The target is the transcription regulator PadR N-terminal domain-containing protein, from bacteria.

Target sequence: MEPLARLGRATVDVLVELLADDRPRWGLELIKATGRPSGTVYPLLDRLEQAGWVTSSWDDDAGRRGPRRRLYALTPDGAAAARAAVRRATSARPARLAPRPVTG

Starting minibinder sequence: SLKEMIKEIIKIFEKYYKTKDIKQLIKDLEEAMGGEKFSKKDKDKLKRLIKENANKPYTADVIFQVALIGAEYLGYSESEVVDMFMEVYNE

Predicted complex (target, then binder):
Amino acid sequence: MEPLARLGRATVDVLVELLADDRPRWGLELIKATGRPSGTVYPLLDRLEQAGWVTSSWDDDAGRRGPRRRLYALTPDGAAAARAAVRRATSARPARLAPRPVTG
Amino acid sequence: SLKEMIKEIIKIFEKYYKTKDIKQLIKDLEEAMGGEKFSKKDKDKLKRLIKENANKPYTADVIFQVALIGAEYLGYSESEVVDMFMEVYNE
Repeated sequence: MEPLARLGRATVDVLVELLADDRPRWGLELIKATGRPSGTVYPLLDRLEQAGWVTSSWDDDAGRRGPRRRLYALTPDGAAAARAAVRRATSARPARLAPRPVTG
Repeated sequence: SLKEMIKEIIKIFEKYYKTKDIKQLIKDLEEAMGGEKFSKKDKDKLKRLIKENANKPYTADVIFQVALIGAEYLGYSESEVVDMFMEVYNE
């Protein structure tokens, strides 16, 4: 598994959703749950898969005719890295994550 | 309707994966999405999307991305397309 140097907010949101439920998730489920555009979510899932944080598989119940769903799950190393990344995103008080204070 | 458009796109792609006729695919999609021709930009997006997925199994995720292009022509938001696509898939 390869570390990723920078994780944007959309990536952290997707990792939160993958950590919340360990069953494989359809990309459209992740788009809906995060509220992030598909044009954001699909590329970051590809990046996570290339780095070894997630794996993808095909929906078994579509084995006849019709389109299959691509399902994503965290790898064991990816889950550990995701927990660390989410902890970092929620433990600090960066100005970007809080309402901007009124400064004098 | 958005529901009928999505079902029609699925059928169009089933035909396309047998024929591999991208010109006919684009024609069929234009008809399904209201009969107006796609802009050059949207045609290029479609061709790129199809090329990127040419060596992969036929997927609901590709159909969804095609439906997003059509939804803009019909005035639907991305969230409406997501919800309807999940509804159609579960029927």

Every structure and outcome here comes from a computed prediction rather than a measurement.

Does N55D help or harm binding? The binder's N55 sits in a loop and has no lasting contact with the target. The prediction is that it does neither, really. D55 also stays out of contact, which probably explains why the added charge matters so little, although elsewhere the binder's E78 settles against target S38. The starting design remains the reference, meaning the best design so far, on which each step is built and against which it is judged.

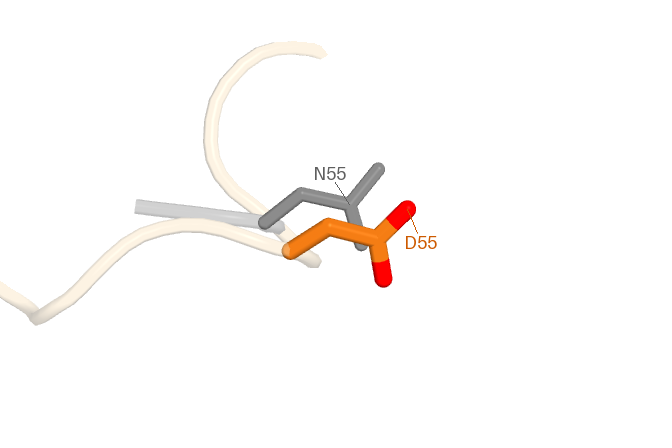
N55D is shown with the old side chain in gray and the new one in orange; target residues, blue in these close-ups, are too distant to appear here. These views use one predicted model apiece and draw its polar contacts as dashes; a bond that most other predictions lack is treated as absent in the text.

Is there any binding penalty from D83Y? The binder's D83, in helix 5, forms a salt bridge with target K32. None is predicted, and no bonus either. Y83 makes no steady contact with the target, and the binder's P57 and Y58 lose their packing against target W58 and P67, respectively. The salt bridge appears dispensable, as is common where water competes for charged groups. The reference keeps D83.

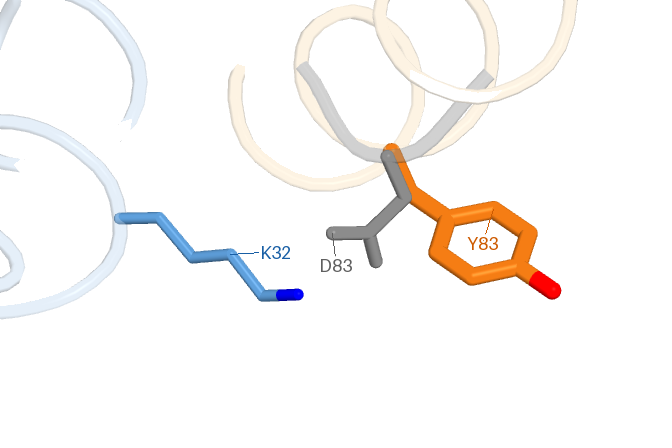
D83Y is shown beside target K32.

What is the expected outcome of Y73A, which trims a binder tyrosine in helix 4 that has no regular contact with the target? Probably improved binding. A73 does not reach the target either, but the binder's E78 now packs against target S38, and its K56 no longer lies near the like charge of target R70. Removing the large ring may let the binder settle differently, though any such effect is indirect. Y73A is carried forward in the new reference.

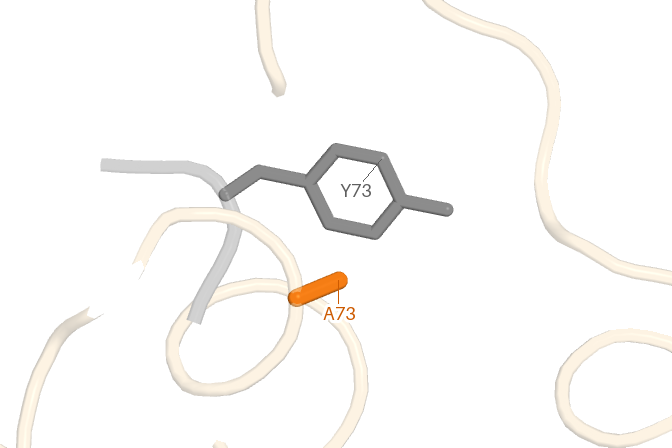
Y73A is shown with no target residue near enough to draw.

What consequence does Q65W have for binding? The binder's Q65, in helix 4, rests against target Y42. Predicted binding is essentially unchanged. W65 rests against the same tyrosine, while the binder's F64 loses its contact with that ring and its Y89 gains a hydrogen bond to target R64. The larger side chain seems to rearrange contacts for no net gain, so the mutation is not kept.

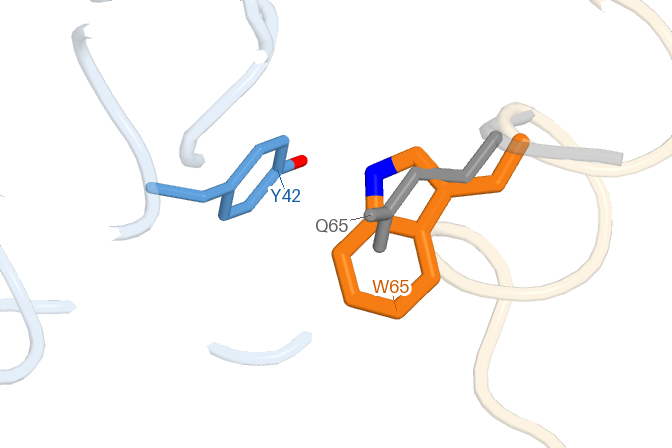
Q65W is shown beside target Y42.

What is E78V likely to do to binding? The binder's E78, in helix 5, packs against target P37 and S38 and hydrogen bonds to both the backbone and the side chain of that serine. The mutation is predicted to diminish binding greatly. V78 only grazes target I31, and a new contact between binder V82 and target K32 does not make up for it. Valine is short and its side chain cannot form hydrogen bonds, which probably accounts for the loss. The reference keeps E78.

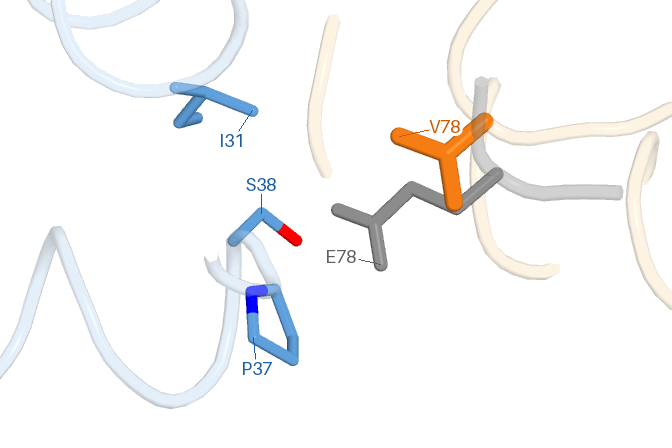
E78V is shown with target I31, P37 and S38.

Put plainly, does D61N help or harm? The binder's D61, in helix 4, lies against target Y42 and hydrogen bonds to target W26, Y42 and the backbone of R70. The mutation harms predicted binding. N61 keeps its packing and bond with target Y42 but loses the bonds to W26 and R70, and binder K56 returns to the vicinity of target R70. A backbone hydrogen bond does form between binder Y58 and target R68. Asparagine replaces a charged oxygen acceptor with a neutral donor, which may leave a polar group poorly matched to its neighbours. D61 stays.

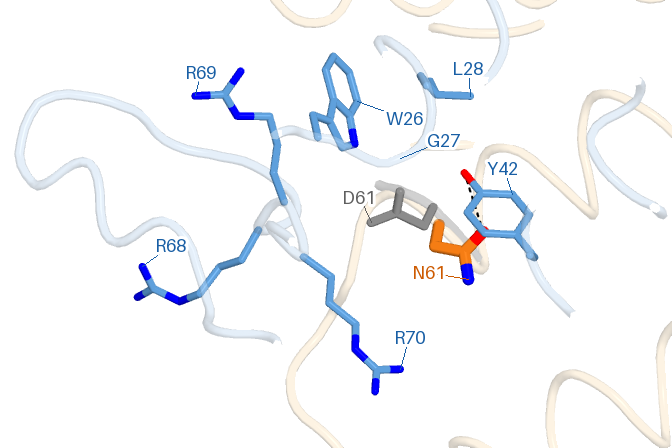
D61N is shown among target residues including W26, Y42 and R70.

Is there any binding penalty from making I12A and I50V together? These binder isoleucines lie in helices 1 and 3, and neither keeps contact with the target. There is none; the prediction is a bonus. The smaller replacements also stay off the target, but binder Y58 and T59 gain hydrogen bonds to the backbone of target R68, even as binder K56 again approaches target R70. A change in the binder's own packing may reposition that loop. Neither mutation can be credited alone, and both enter the reference.

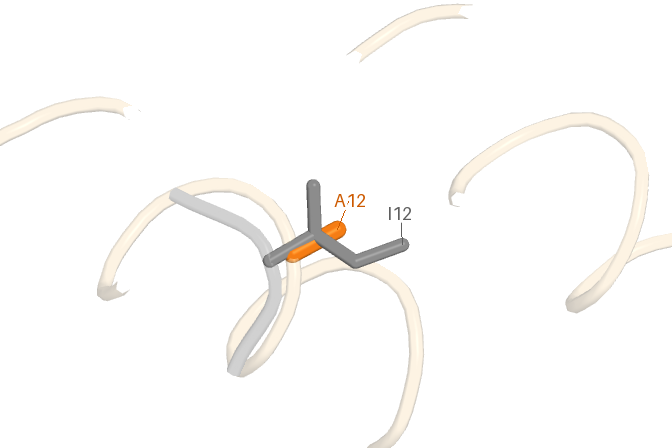
I12A is shown with no target residue within drawing range.

What outcome should we expect from E78K, which reverses the charge of the binder glutamate that meets target P37 and bonds to target S38? Probably much diminished binding. K78 merely brushes target P37, and the hydrogen bonds to the serine are gone. Lysine has length to spare, but its charged amine cannot accept hydrogen bonds, which suggests that reach alone is not enough here. The reference is unchanged.

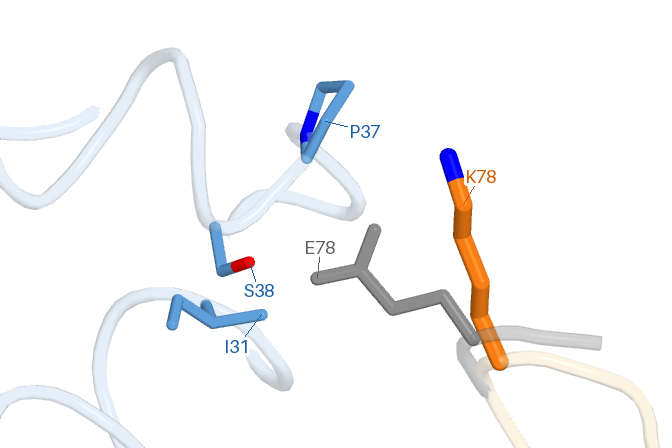
E78K is shown with target I31, P37 and S38.

What consequence does T59N have? The binder's loop residue T59 leans on target W58 and hydrogen bonds to the backbone of target R68. Binding is predicted to become stronger. N59 still leans on target W58 but lacks the hydrogen bond, so the contacts do not explain the gain. One possibility is that asparagine suits the shape of the loop just before helix 4. T59N joins the reference.

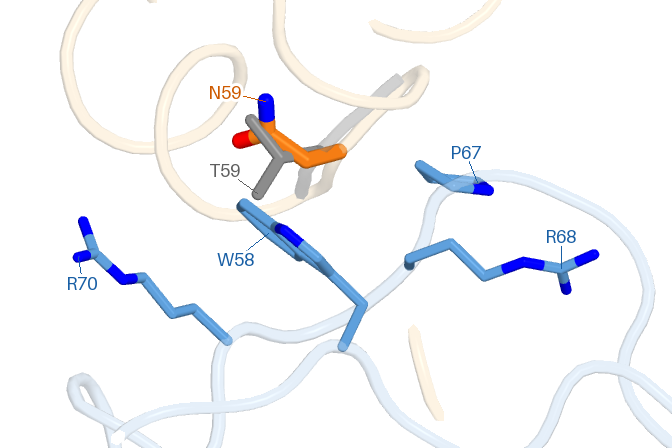
T59N is shown with target W58, P67, R68 and R70.

What is Q65L likely to do, given that the binder's Q65 lies against target Y42? Likely nothing to predicted binding. L65 touches the same ring, while binder F64 loses contact with target S38. Glutamine, tryptophan and leucine all fare about alike here, so the position seems tolerant, with no evident reward for a more hydrophobic side chain. The reference keeps Q65.

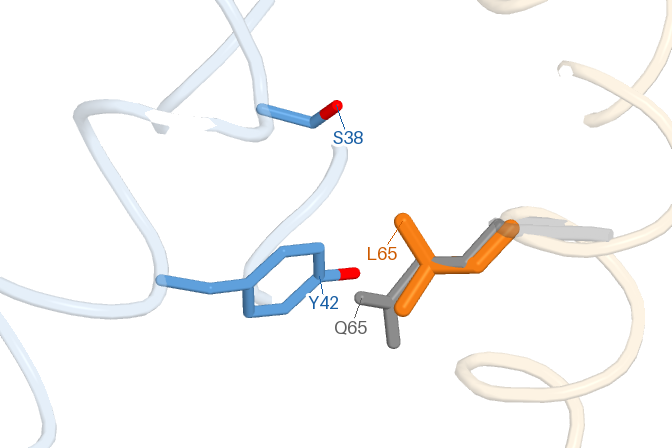
Q65L is shown with target S38 and Y42.

Do A60Q and F85M together help or harm? The binder's A60, in helix 4, touches target P67 and shares a backbone hydrogen bond with target R68, while its F85, in helix 5, packs against target W26 and L28. Neither, really, according to the prediction. Q60 keeps the alanine's contacts, adds packing against target W26, R68 and R69, and bonds to the backbone of P67. M85 holds on to target L28 but loses W26.

Elsewhere, binder V82 meets target L28, and binder Y89 bonds to target D59 and R69. Against that, binder D61 loses its bonds to target W26 and R70, and binder Q65 leaves target Y42. The gains and losses may cancel, but this step cannot separate the effects of the mutations. Neither is kept.

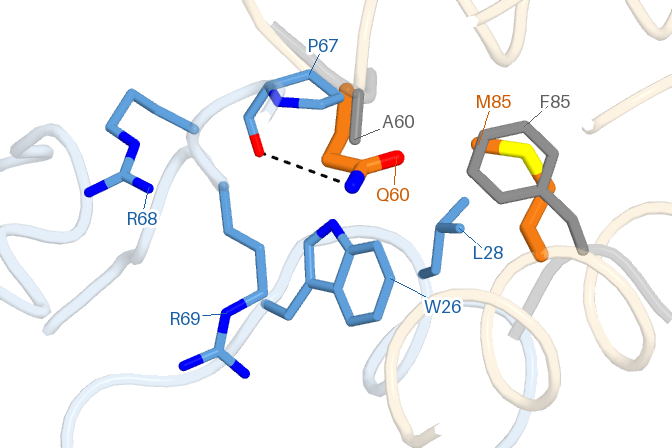
A60Q and F85M are shown with target W26, L28, P67, R68 and R69.

Is there any binding penalty from Y58F? The binder's loop residue Y58 lies over target G66 and P67, and its backbone bonds to that of target R68. Yes, a penalty is predicted. F58 preserves all those contacts, yet binder D61 loses its bonds to target W26 and R70, and binder Q65 parts from target Y42. Removing the hydroxyl may shift the neighbouring helix, but the same losses carry no net cost in the previous step, so the explanation is uncertain. Y58 stays.

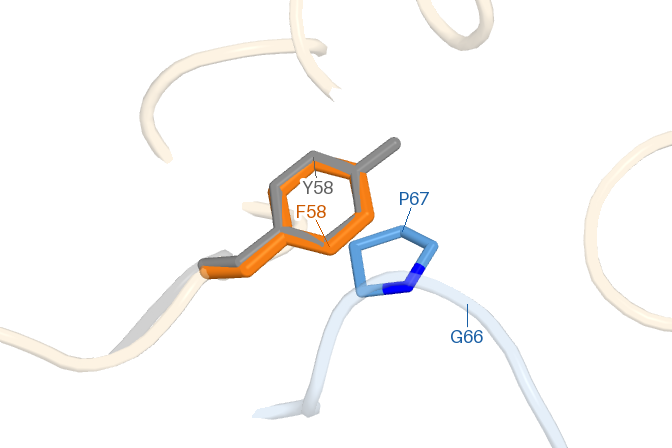
Y58F is shown beside target G66 and P67.

What is the expected outcome of combining D61A and E78F? In the reference, binder D61 bonds to target W26, Y42 and R70, while binder E78 touches target P37 and bonds to S38. Binding is probably diminished by a wide margin. A61 retains only packing against target Y42, and F78 lies against target I31 and P37 without hydrogen bonding. The binder's F64 and F85 also lose target Y42 and W26, respectively. Stripping polar contacts from both sites is a plausible cause, though each mutation's share is unknown. Both are dropped.

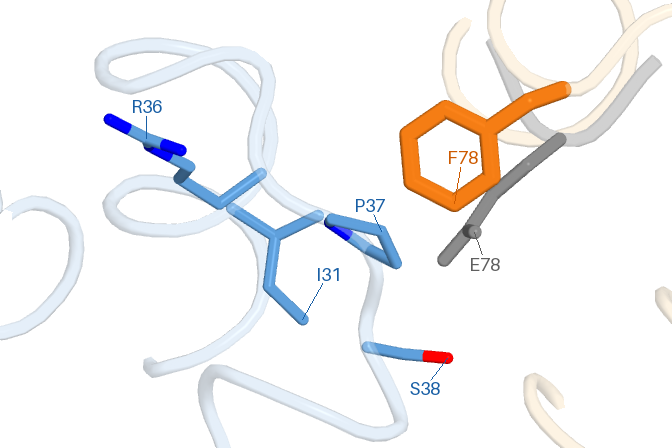
E78F is shown with target I31, R36, P37 and S38.

What consequence does F64S have? The binder's F64, in helix 4, spans target L28, S38 and Y42. Modelled binding becomes weaker. S64 reaches only target L28, and binder D61 loses its bonds to target Y42 and the R70 backbone. A small polar side chain probably cannot fill the space that the ring covers or support the contacts around it. The reference keeps F64.

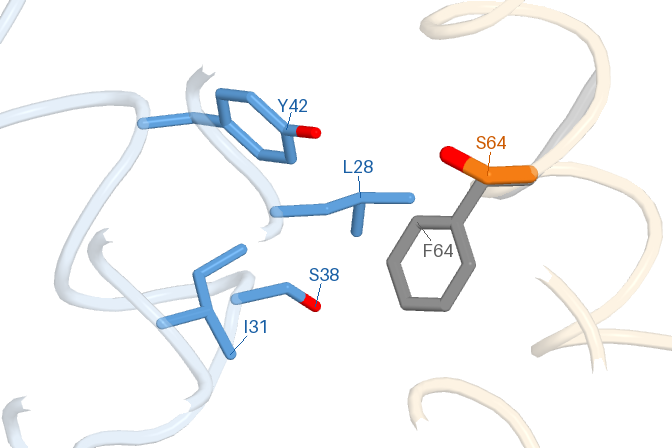
F64S is shown with target L28, I31, S38 and Y42.

What is E78Y likely to do at the spot where the binder's glutamate engages target P37 and S38? It is predicted to diminish binding. Y78 packs against target I31 and P37 and hydrogen bonds to the backbones of target R36 and S38. The bond to the serine's side chain is lost, however, and binder F64 slips away from target S38 and Y42. The hydroxyl may replace part of what glutamate supplies, which would fit a smaller setback than with valine or lysine. E78 stays.

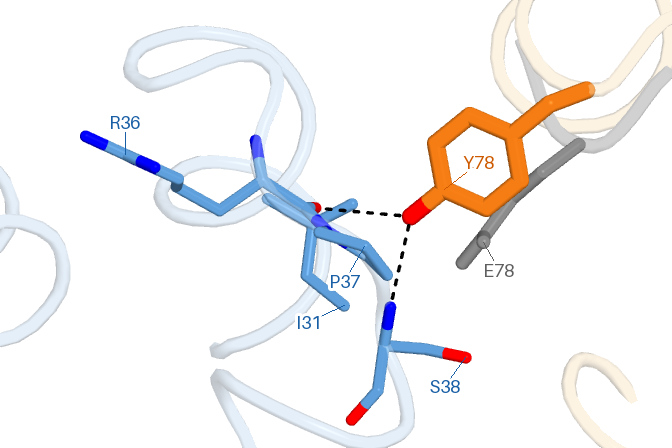
E78Y is shown with target I31, R36, P37 and S38.

Does D61V help or harm, when it replaces the binder aspartate that bonds to target W26, Y42 and R70? Neither, really: predicted binding is about the same. V61 makes none of those hydrogen bonds but packs against target Y42 and W58. Binder K56 moves clear of target R70, while binder F64 loses target S38 and Y42. Hydrophobic contact with the aromatic rings, perhaps helped by less charge repulsion, may compensate in a way that asparagine cannot. The reference stands.

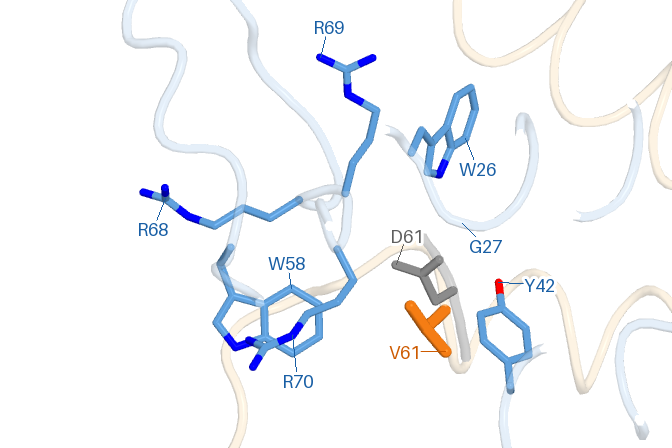
D61V is shown among target residues including W26, Y42, W58 and R70.

The best design overall carries I12A, I50V, T59N and Y73A, and it is predicted to bind far better than the start, with a confidently modelled interface.

Final minibinder sequence: SLKEMIKEIIKAFEKYYKTKDIKQLIKDLEEAMGGEKFSKKDKDKLKRLVKENANKPYNADVIFQVALIGAEALGYSESEVVDMFMEVYNE

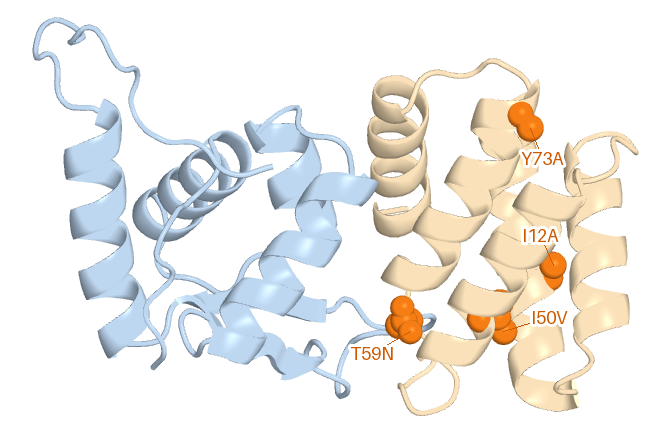
The whole final complex is shown with the target in pale blue, the binder in pale orange and the side chains that differ from the start as orange spheres.

Against this target, the predictions most clearly favor glutamate at binder position 78, where it can accept hydrogen bonds from target S38. They also favor a large hydrophobic ring at binder position 64, covering target L28, S38 and Y42, and tyrosine at binder position 58, beside target G66 and P67. Binder position 61 works either with aspartate, which hydrogen bonds, or with valine, which packs against aromatic rings. Asparagine is preferred to threonine at binder position 59, and smaller side chains are favored away from the interface, at 73 and jointly at 12 and 50.

The binder's F85, M86 and Y89 complete the modelled interface around target W26, though none is varied alone. Added bulk at binder positions 65 and 83 brings no predicted benefit. The binder substitutions to avoid are valine and lysine at 78 above all, followed by tyrosine at 78, serine at 64, asparagine at 61 and phenylalanine at 58.